# Fitting a minibinder to archaeal Ribonuclease Y

Our target was Ribonuclease Y from Archaea, possibly a single domain of it: MSMIPDPEQCYRLLREAGCSDEVINHCEAVRKVAVRIAKKAHANIQLVEAGALLHDIGRSKTQGIMHGIEGAKIATELGLPLSIVNIIERHLGAGIPIEEAETLGLPPKDYMPITLEEKIVAHADNLIDNDREHPIEIEVEKALKKGHTKHAERLMELHRELSQRCGMDLNDI

We began with this 67-residue minibinder: SKEALLALLAIIQSFLELQDVVLNPKEADYDEILKKLDEVIEEFKDNERVAGQAKLRRRVVEHVRKN

Co-folded model of the target and the binder:
Amino acid sequence: MSMIPDPEQCYRLLREAGCSDEVINHCEAVRKVAVRIAKKAHANIQLVEAGALLHDIGRSKTQGIMHGIEGAKIATELGLPLSIVNIIERHLGAGIPIEEAETLGLPPKDYMPITLEEKIVAHADNLIDNDREHPIEIEVEKALKKGHTKHAERLMELHRELSQRCGMDLNDI
Amino acid sequence: SKEALLALLAIIQSFLELQDVVLNPKEADYDEILKKLDEVIEEFKDNERVAGQAKLRRRVVEHVRKN
Repeated sequence: MSMIPDPEQCYRLLREAGCSDEVINHCEAVRKVAVRIAKKAHANIQLVEAGALLHDIGRSKTQGIMHGIEGAKIATELGLPLSIVNIIERHLGAGIPIEEAETLGLPPKDYMPITLEEKIVAHADNLIDNDREHPIEIEVEKALKKGHTKHAERLMELHRELSQRCGMDLNDI
Repeated sequence: SKEALLALLAIIQSFLELQDVVLNPKEADYDEILKKLDEVIEEFKDNERVAGQAKLRRRVVEHVRKN
């Protein structure tokens, strides 16, 4: 389908793909944060909402780092718009540049969010732990403890960029 | 209000201090950064949102300094 699905359609797609209630609850929490950001940033709210609900559809196939790619594959097979497919594929952390992809076991491709909507969904996910909001510093600290300094840098940059667009610290969104 | 503006500026400043440490860990003036974060914590001790965020940011700055 070439149309952006509404929330009811998104929930149906998640259930039909075999996503657990835990995954669906997580996606709903991310949707709520992402829509608040989209309103403040003057982004495409319909696209952000659908992208946030569907971002983890690949967790029907795997819980590992490949869930973004698996989700993008599912979205393509469902005939969803490329804008949704890209949101799903580029949502891990603050993105994964091609230089890091192979080391992480991903196909050698750039997985950095590009559009405002892609950035919003990826970062809303960073502000959610399971189904609860948390400040970005929790994710930055986790990355630093694992020695992932470039990931921590990208998290801080994305948080700053979107906070500036929204006129507020997204920890308070 | 003046209080709300000051709180917003403190939140922005403490974030920028953390960001500078994460981006430039070798060049950061950790003593000055931690001092500024401690000043925010004390000035806003009755505002748990502002003080709490500054405390969390201070914890991360300390982690970077030690590692």

The site on the target took in the helical stretches I136 to K145 and A152 to R160, along with N171, D172 and the loop residues P135 and D169. It mixed hydrophobic side chains with many charged ones, and the binder faced it with helices 1 and 3. Every residue I mention with a three-digit number belongs to the target, and the rest belong to the binder.

Structures and binding changes alike were computed, not measured in the lab. Each mutant was made from the running best and compared with it.

## Along helix 1

We start with L23Y, where the predicted binding verdict was a large improvement. Leucine had rested against the target's E153, and tyrosine did the same. Tyrosine offers a broader surface and a polar hydroxyl, but the contacts did not explain so large a change. This mutant became the running best.

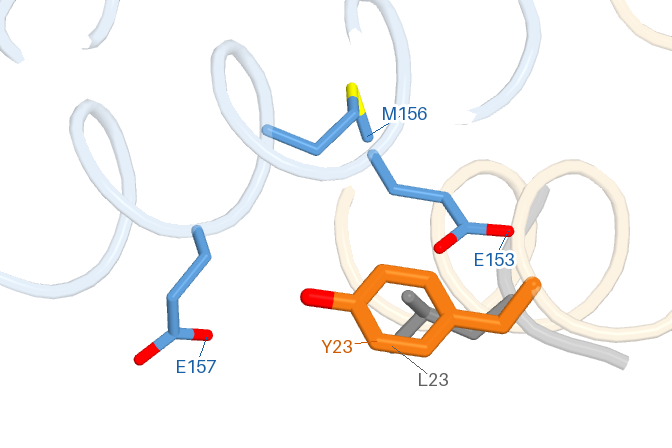
L23Y near E153, M156 and E157, with the old side chain in gray, the new one in orange and target residues in blue. In every panel, a dashed line is a polar contact in that particular model; a bond that most other predictions lack is treated as absent in the text.

I11K + L16K was predicted to be favorable. I11 had lain against the target's D169, whereas K11 formed a salt bridge with D172. Position 16 made no lasting contact before or after. Elsewhere, V60 picked up contact with E141, while Q19 lost a hydrogen bond to E157 and R49 lost its packing with D172. A positive charge beside two aspartates seemed the likelier source of the gain, though this pair could not separate the effects. Both lysines were carried forward.

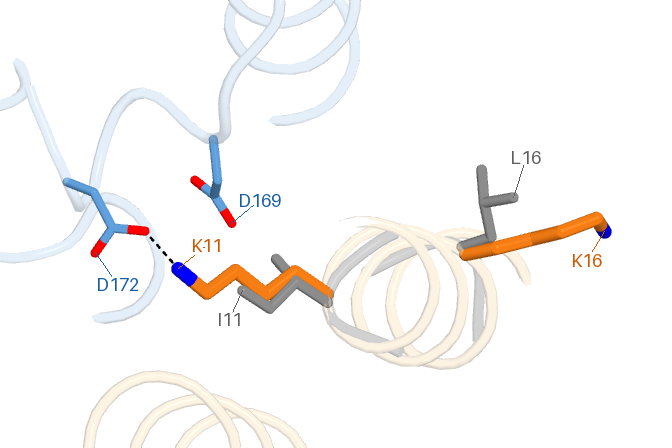
I11K + L16K, with the target's D169 and D172.

For V22N, the computed verdict was a heavy loss. Valine had nestled against the target's A152 and E153. Asparagine found no stable partner, and the binder took up a different pose. I would infer that this spot suited a small hydrophobic group better than an amide, which is costly to pull out of water.

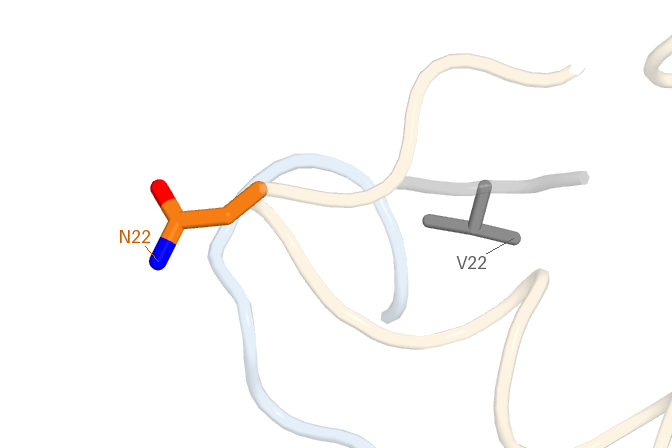
V22N, with the old binder laid onto the new pose and no target residue close enough to draw.

Judged against the running best, the F15V mutant's predicted hold was far looser. The phenylalanine ring had spanned the target's M156, H159 and R160, and with valine the binder could not be placed with confidence. Valine is hydrophobic too, but it was probably too short to cover that surface.

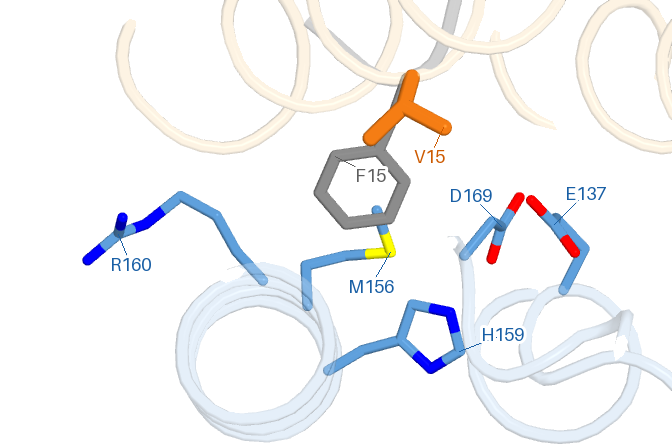
F15V, with the target's E137, M156, H159, R160 and D169.

With Y23N in the binder, predicted binding improved greatly. In the running best, tyrosine had touched the target's E153 and hydrogen-bonded to E157. Asparagine only grazed E153, while the binder's Q19 recovered its own hydrogen bond to E157. Perhaps the smaller residue left room for Q19. Both tyrosine and asparagine offer a polar group that leucine lacks, which may suit this acidic edge. N23 replaced Y23 in the running best.

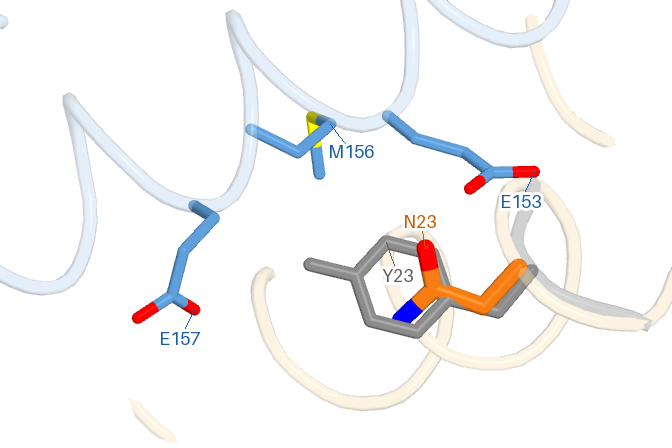
Y23N, with the target's E153, M156 and E157.

## Across the two contact helices

R57K, on helix 3, was computed to be favorable. Arginine had formed salt bridges with the target's E137 and D169. Lysine kept the packing and salt bridge with E137 alone, and the binder's R49 gained a hydrogen bond to the backbone of N171. The shorter side chain may have let its neighbors settle better, even at the price of a salt bridge. K57 was kept.

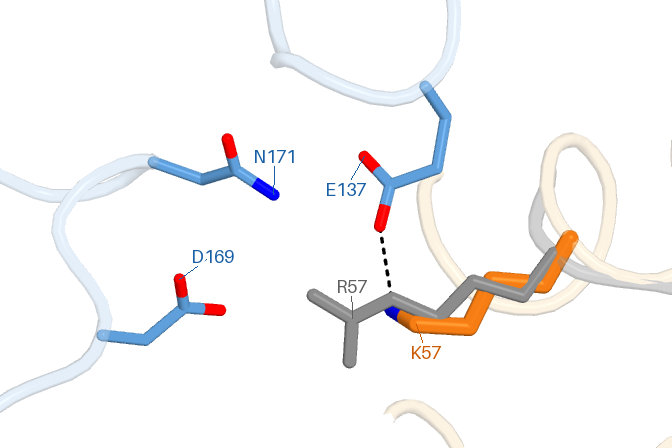
R57K, with the target's E137, D169 and N171.

Next came F15D + H63W, and the verdict was a large predicted loss. The binder changed pose. In place of the ring's contacts with M156, H159 and R160, D15 put a negative charge near the target's E153. Position 63 left K145 for P135, E137 and I138, with a hydrogen bond to E141. Losing the ring was a plausible cause, but the tryptophan may have contributed.

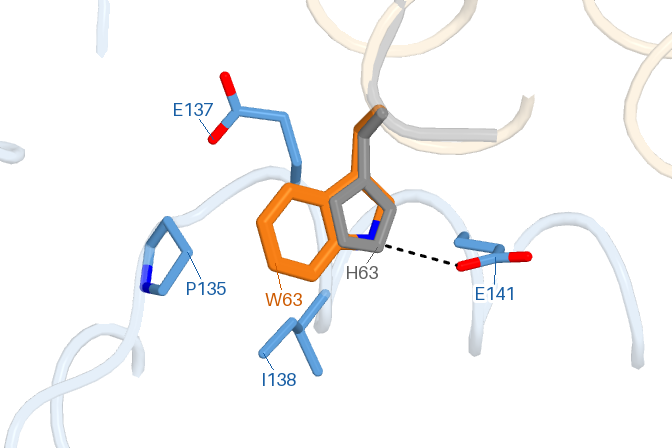
H63W by the target's P135, E137, I138 and E141, with the old binder laid onto the new pose.

Compared with the running best, N23E + R49Y had a much looser modelled grip. R49 had held the target's D172 through packing and a salt bridge, and N171 through a backbone hydrogen bond. In the altered pose, Y49 lay against E157 and R160, and E23 lacked even asparagine's light touch on E153. Both mutations made the binder more negative, which probably suited this acidic site poorly.

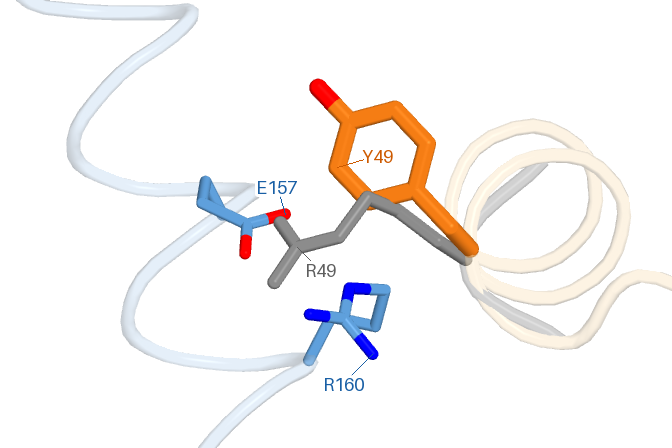
R49Y by the target's E157 and R160, with the old binder laid onto the new pose.

## Facing D169 and D172

With K11N, predicted binding worsened sharply. Lysine had lain along the target's D169 and paired with D172, whereas asparagine held on to neither. The binder shifted, so that F15 lost R160 and V22 lost A152 and E153. Lysine's reach and charge apparently helped to seat the rest of helix 1.

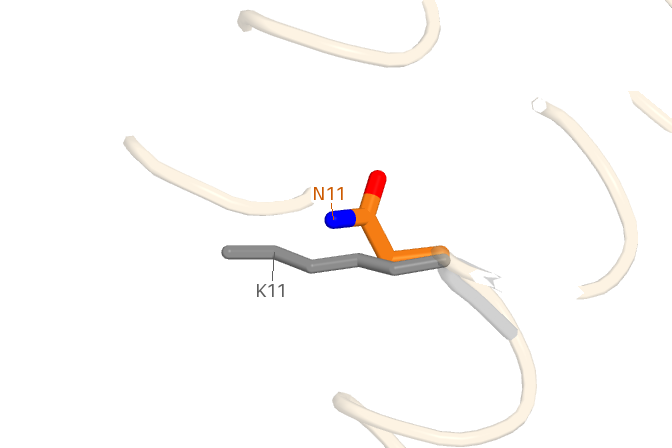
K11N, with the old binder laid onto the new pose and no target residue near enough to show.

K11E was predicted to be strongly unfavorable. The salt bridge gave way to a negative charge close to both D169 and D172, and the same F15 and V22 contacts disappeared. Repulsion was the natural reading. Together, these two single mutants supported the idea that position 11 needed a positive charge.

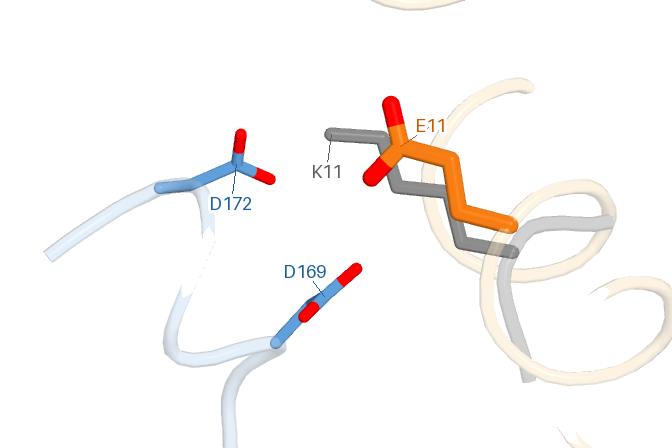
K11E, with the target's D169 and D172.

## From the M156 patch to helix 3

The computed verdict on F15R + V61I was a steep loss. No reliable pose emerged, so there were no new contacts to inspect. V61 had made no regular contact with the target, while F15 had covered M156, H159 and R160. I would suspect the arginine, which replaced a ring with a positive charge near R160, but neither mutation was tested alone.

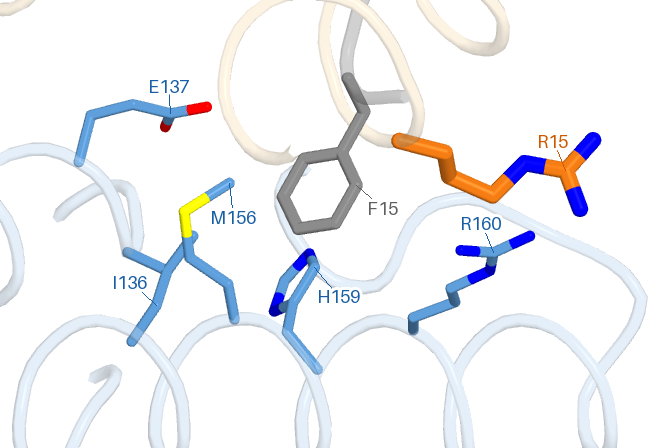
F15R, with the target's I136, E137, M156, H159 and R160.

Set against the running best, R49I was expected to hold far more loosely. The isoleucine side chain could supply neither the salt bridge to D172 nor the hydrogen bond to the N171 backbone. It ended up against the target's R160, with the binder in another pose. This time position 49 changed alone, suggesting that arginine's polar contacts helped to orient helix 3.

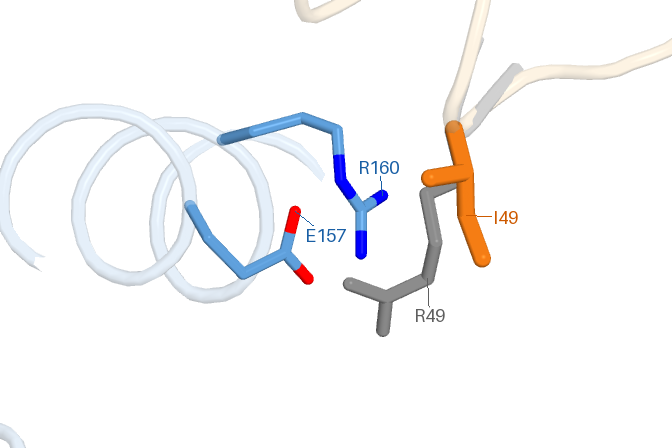
R49I by the target's E157 and R160, with the old binder laid onto the new pose.

With L56F in the binder, modelled binding became much worse. Leucine had fitted against the target's P135, E137 and I138. In a rearranged complex, phenylalanine instead met I136, M156, H159 and R160, largely the patch that F15 had occupied. The ring may have been too bulky for leucine's place.

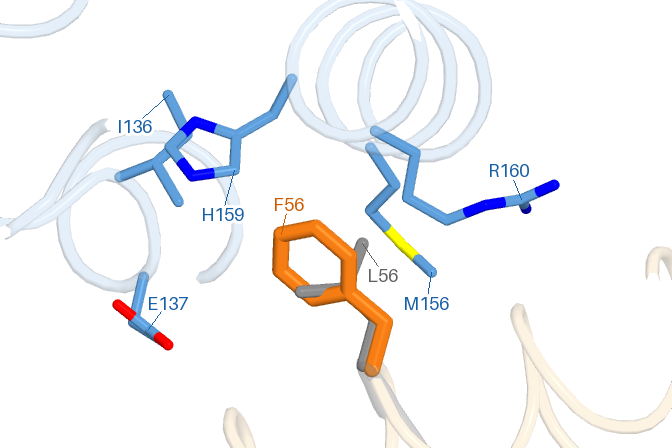
L56F by the target's I136, E137, M156, H159 and R160, with the old binder laid onto the new pose.

K57H came out as highly unfavorable in the prediction. Lysine's packing and salt bridge with the target's E137 vanished, and histidine touched M156 in a different pose. Histidine is shorter and mostly uncharged at neutral pH, so it probably could not sustain the pairing that both arginine and lysine had made.

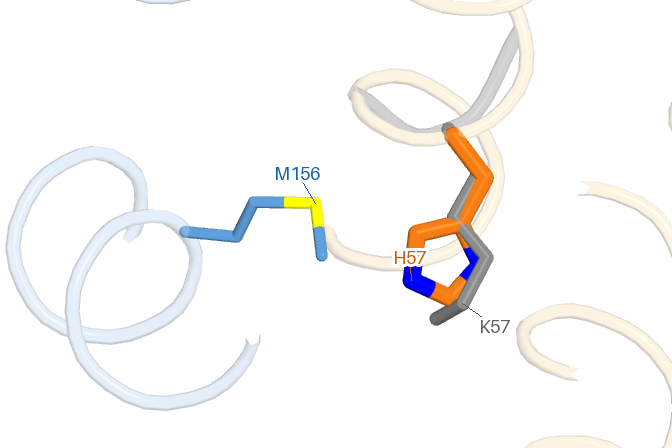
K57H by the target's M156, with the old binder laid onto the new pose.

## Around E141

For R59W, the verdict was a large computed loss. Arginine had formed a salt bridge with the target's E141, and with tryptophan the binder's placement became uncertain. The mutation removed a complementary charge and added a rigid, bulky ring, and either could have been responsible.

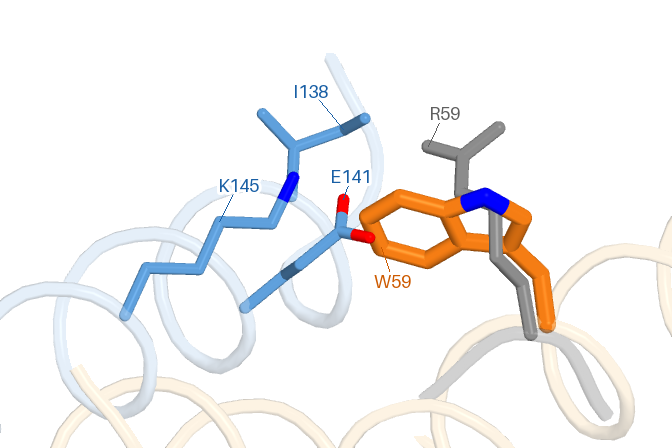
R59W by the target's I138, E141 and K145, with the mutant laid onto the earlier design's pose.

Relative to the running best, the predicted hold of V60M was much weaker. Valine had sat against the target's E141, and the methionine mutant yielded no trustworthy pose. Since both side chains are hydrophobic, my guess is that the longer one did not fit where helix 3 approached the target.

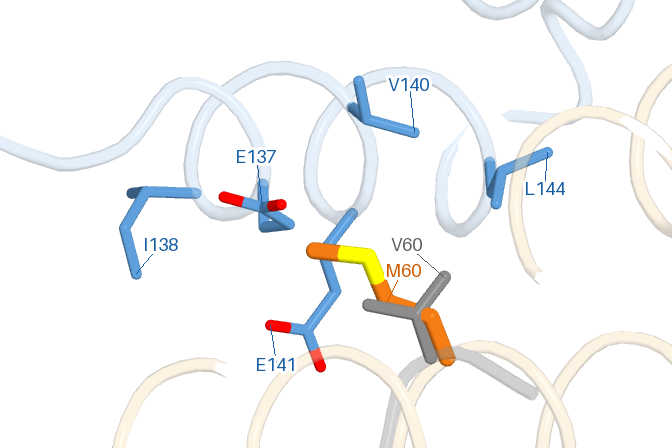
V60M, with the target's E137, I138, V140, E141 and L144.

## From E153 across to N171

With N23L + Q53R, predicted binding worsened greatly. Q53 had touched the target's N171 and hydrogen-bonded to D172. Arginine kept the N171 contact, added a hydrogen bond to its backbone and formed a salt bridge with D172. L23 leaned on E153 more fully than asparagine had, and H63 reached L144. However, K11 lost its contact with D169 and V22 lost A152. Leucine had fared poorly at position 23 before, and R53 may have crowded K11 and R49 around D172, but the effects could not be separated. Notice that attractive new contacts did not guarantee a better design.

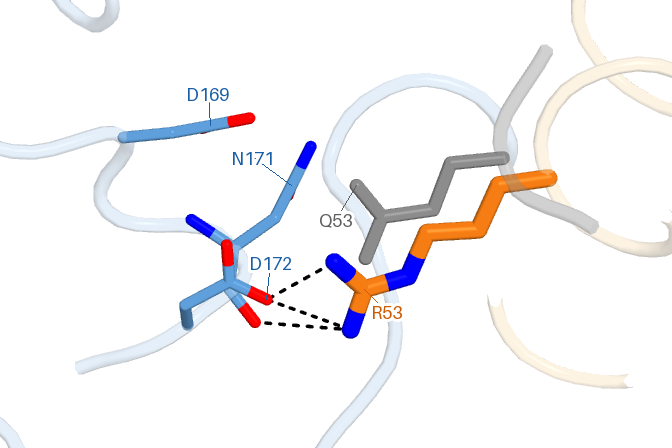
Q53R, with the target's D169, N171 and D172.

F15L was modelled as strongly unfavorable. Of the ring's partners on the target, leucine kept H159 and gave up M156 and R160. The binder's L18 gained contact with E137, but that evidently did not compensate. As with valine, hydrophobicity seemed insufficient without the breadth of the ring.

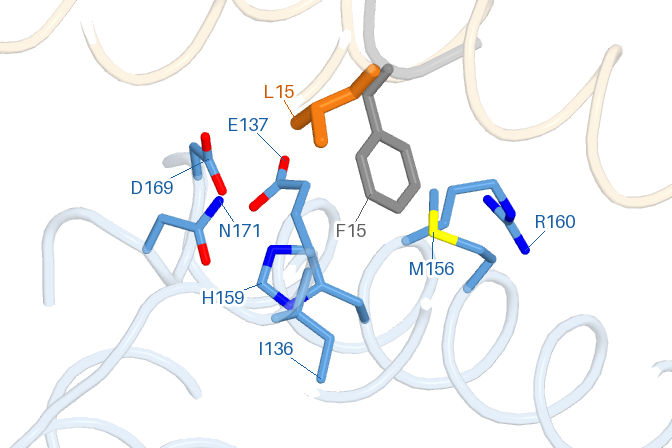
F15L, with the target's I136, E137, M156, H159, R160, D169 and N171.

The verdict on F15I + Q53M was a severe predicted loss. The binder had no dependable placement. Isoleucine removed the ring that had covered M156, H159 and R160, while methionine removed the amide that had bonded to D172. The result agreed with the other mutants at position 15, though it left the separate cost of Q53M unknown.

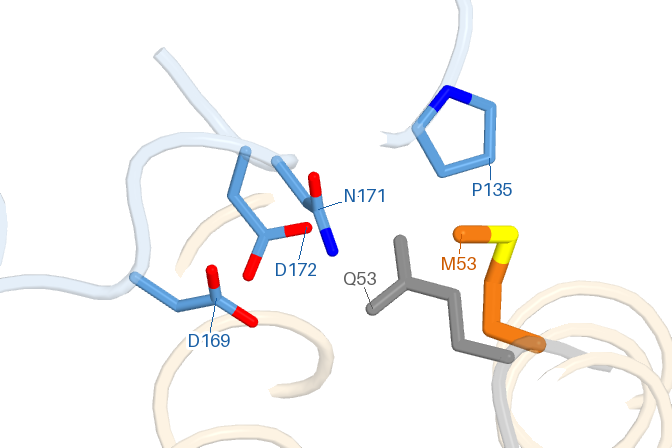
Q53M by the target's P135, D169, N171 and D172, with the mutant laid onto the earlier design's pose.

## The interface as a whole

The best design overall carried I11K + L16K + L23N + R57K. It ranked far above the start in predicted binding, and its interface was modelled with confidence.

Here is its sequence: SKEALLALLAKIQSFKELQDVVNNPKEADYDEILKKLDEVIEEFKDNERVAGQAKLKRRVVEHVRKN

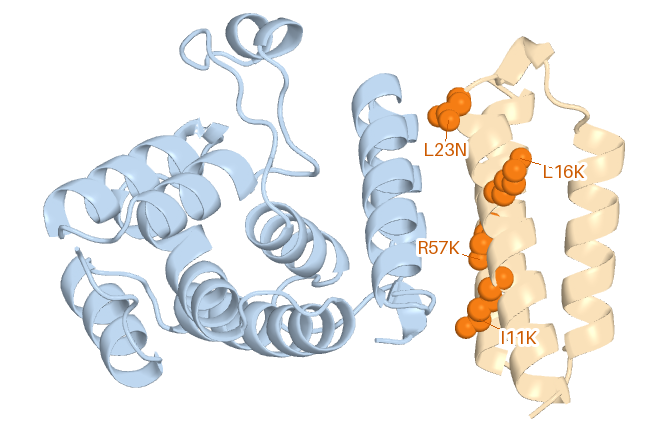
The final complex, with the target in pale blue, the binder in pale orange and side chains that differ from the start as orange spheres.

So what did this target want from a binder? The predictions favored a closely fitted hydrophobic center: phenylalanine at 15 over M156, H159 and R160, a small valine at 22 against L144, A152 and E153, leucine at 56 against P135, E137 and I138, and valine at 60 beside E141.

Around that center, they favored long, positive side chains facing the target's acids, with K11 and R49 at D172, K57 at E137 and R59 at E141. Lysine was preferred to arginine at 57. Neutral amides completed the edge, where Q19 hydrogen-bonded to E157, Q53 hydrogen-bonded to D172, and N23 did best at its position despite making little contact.

The predictions argued against replacing the ring at 15, putting a polar group at 22, adding bulk at 56 or 60, and removing the positive charge at 11, 49, 57 or 59. They also favored keeping the binder seated as it was, since every mutant that moved it ranked far lower, whatever new contacts it made.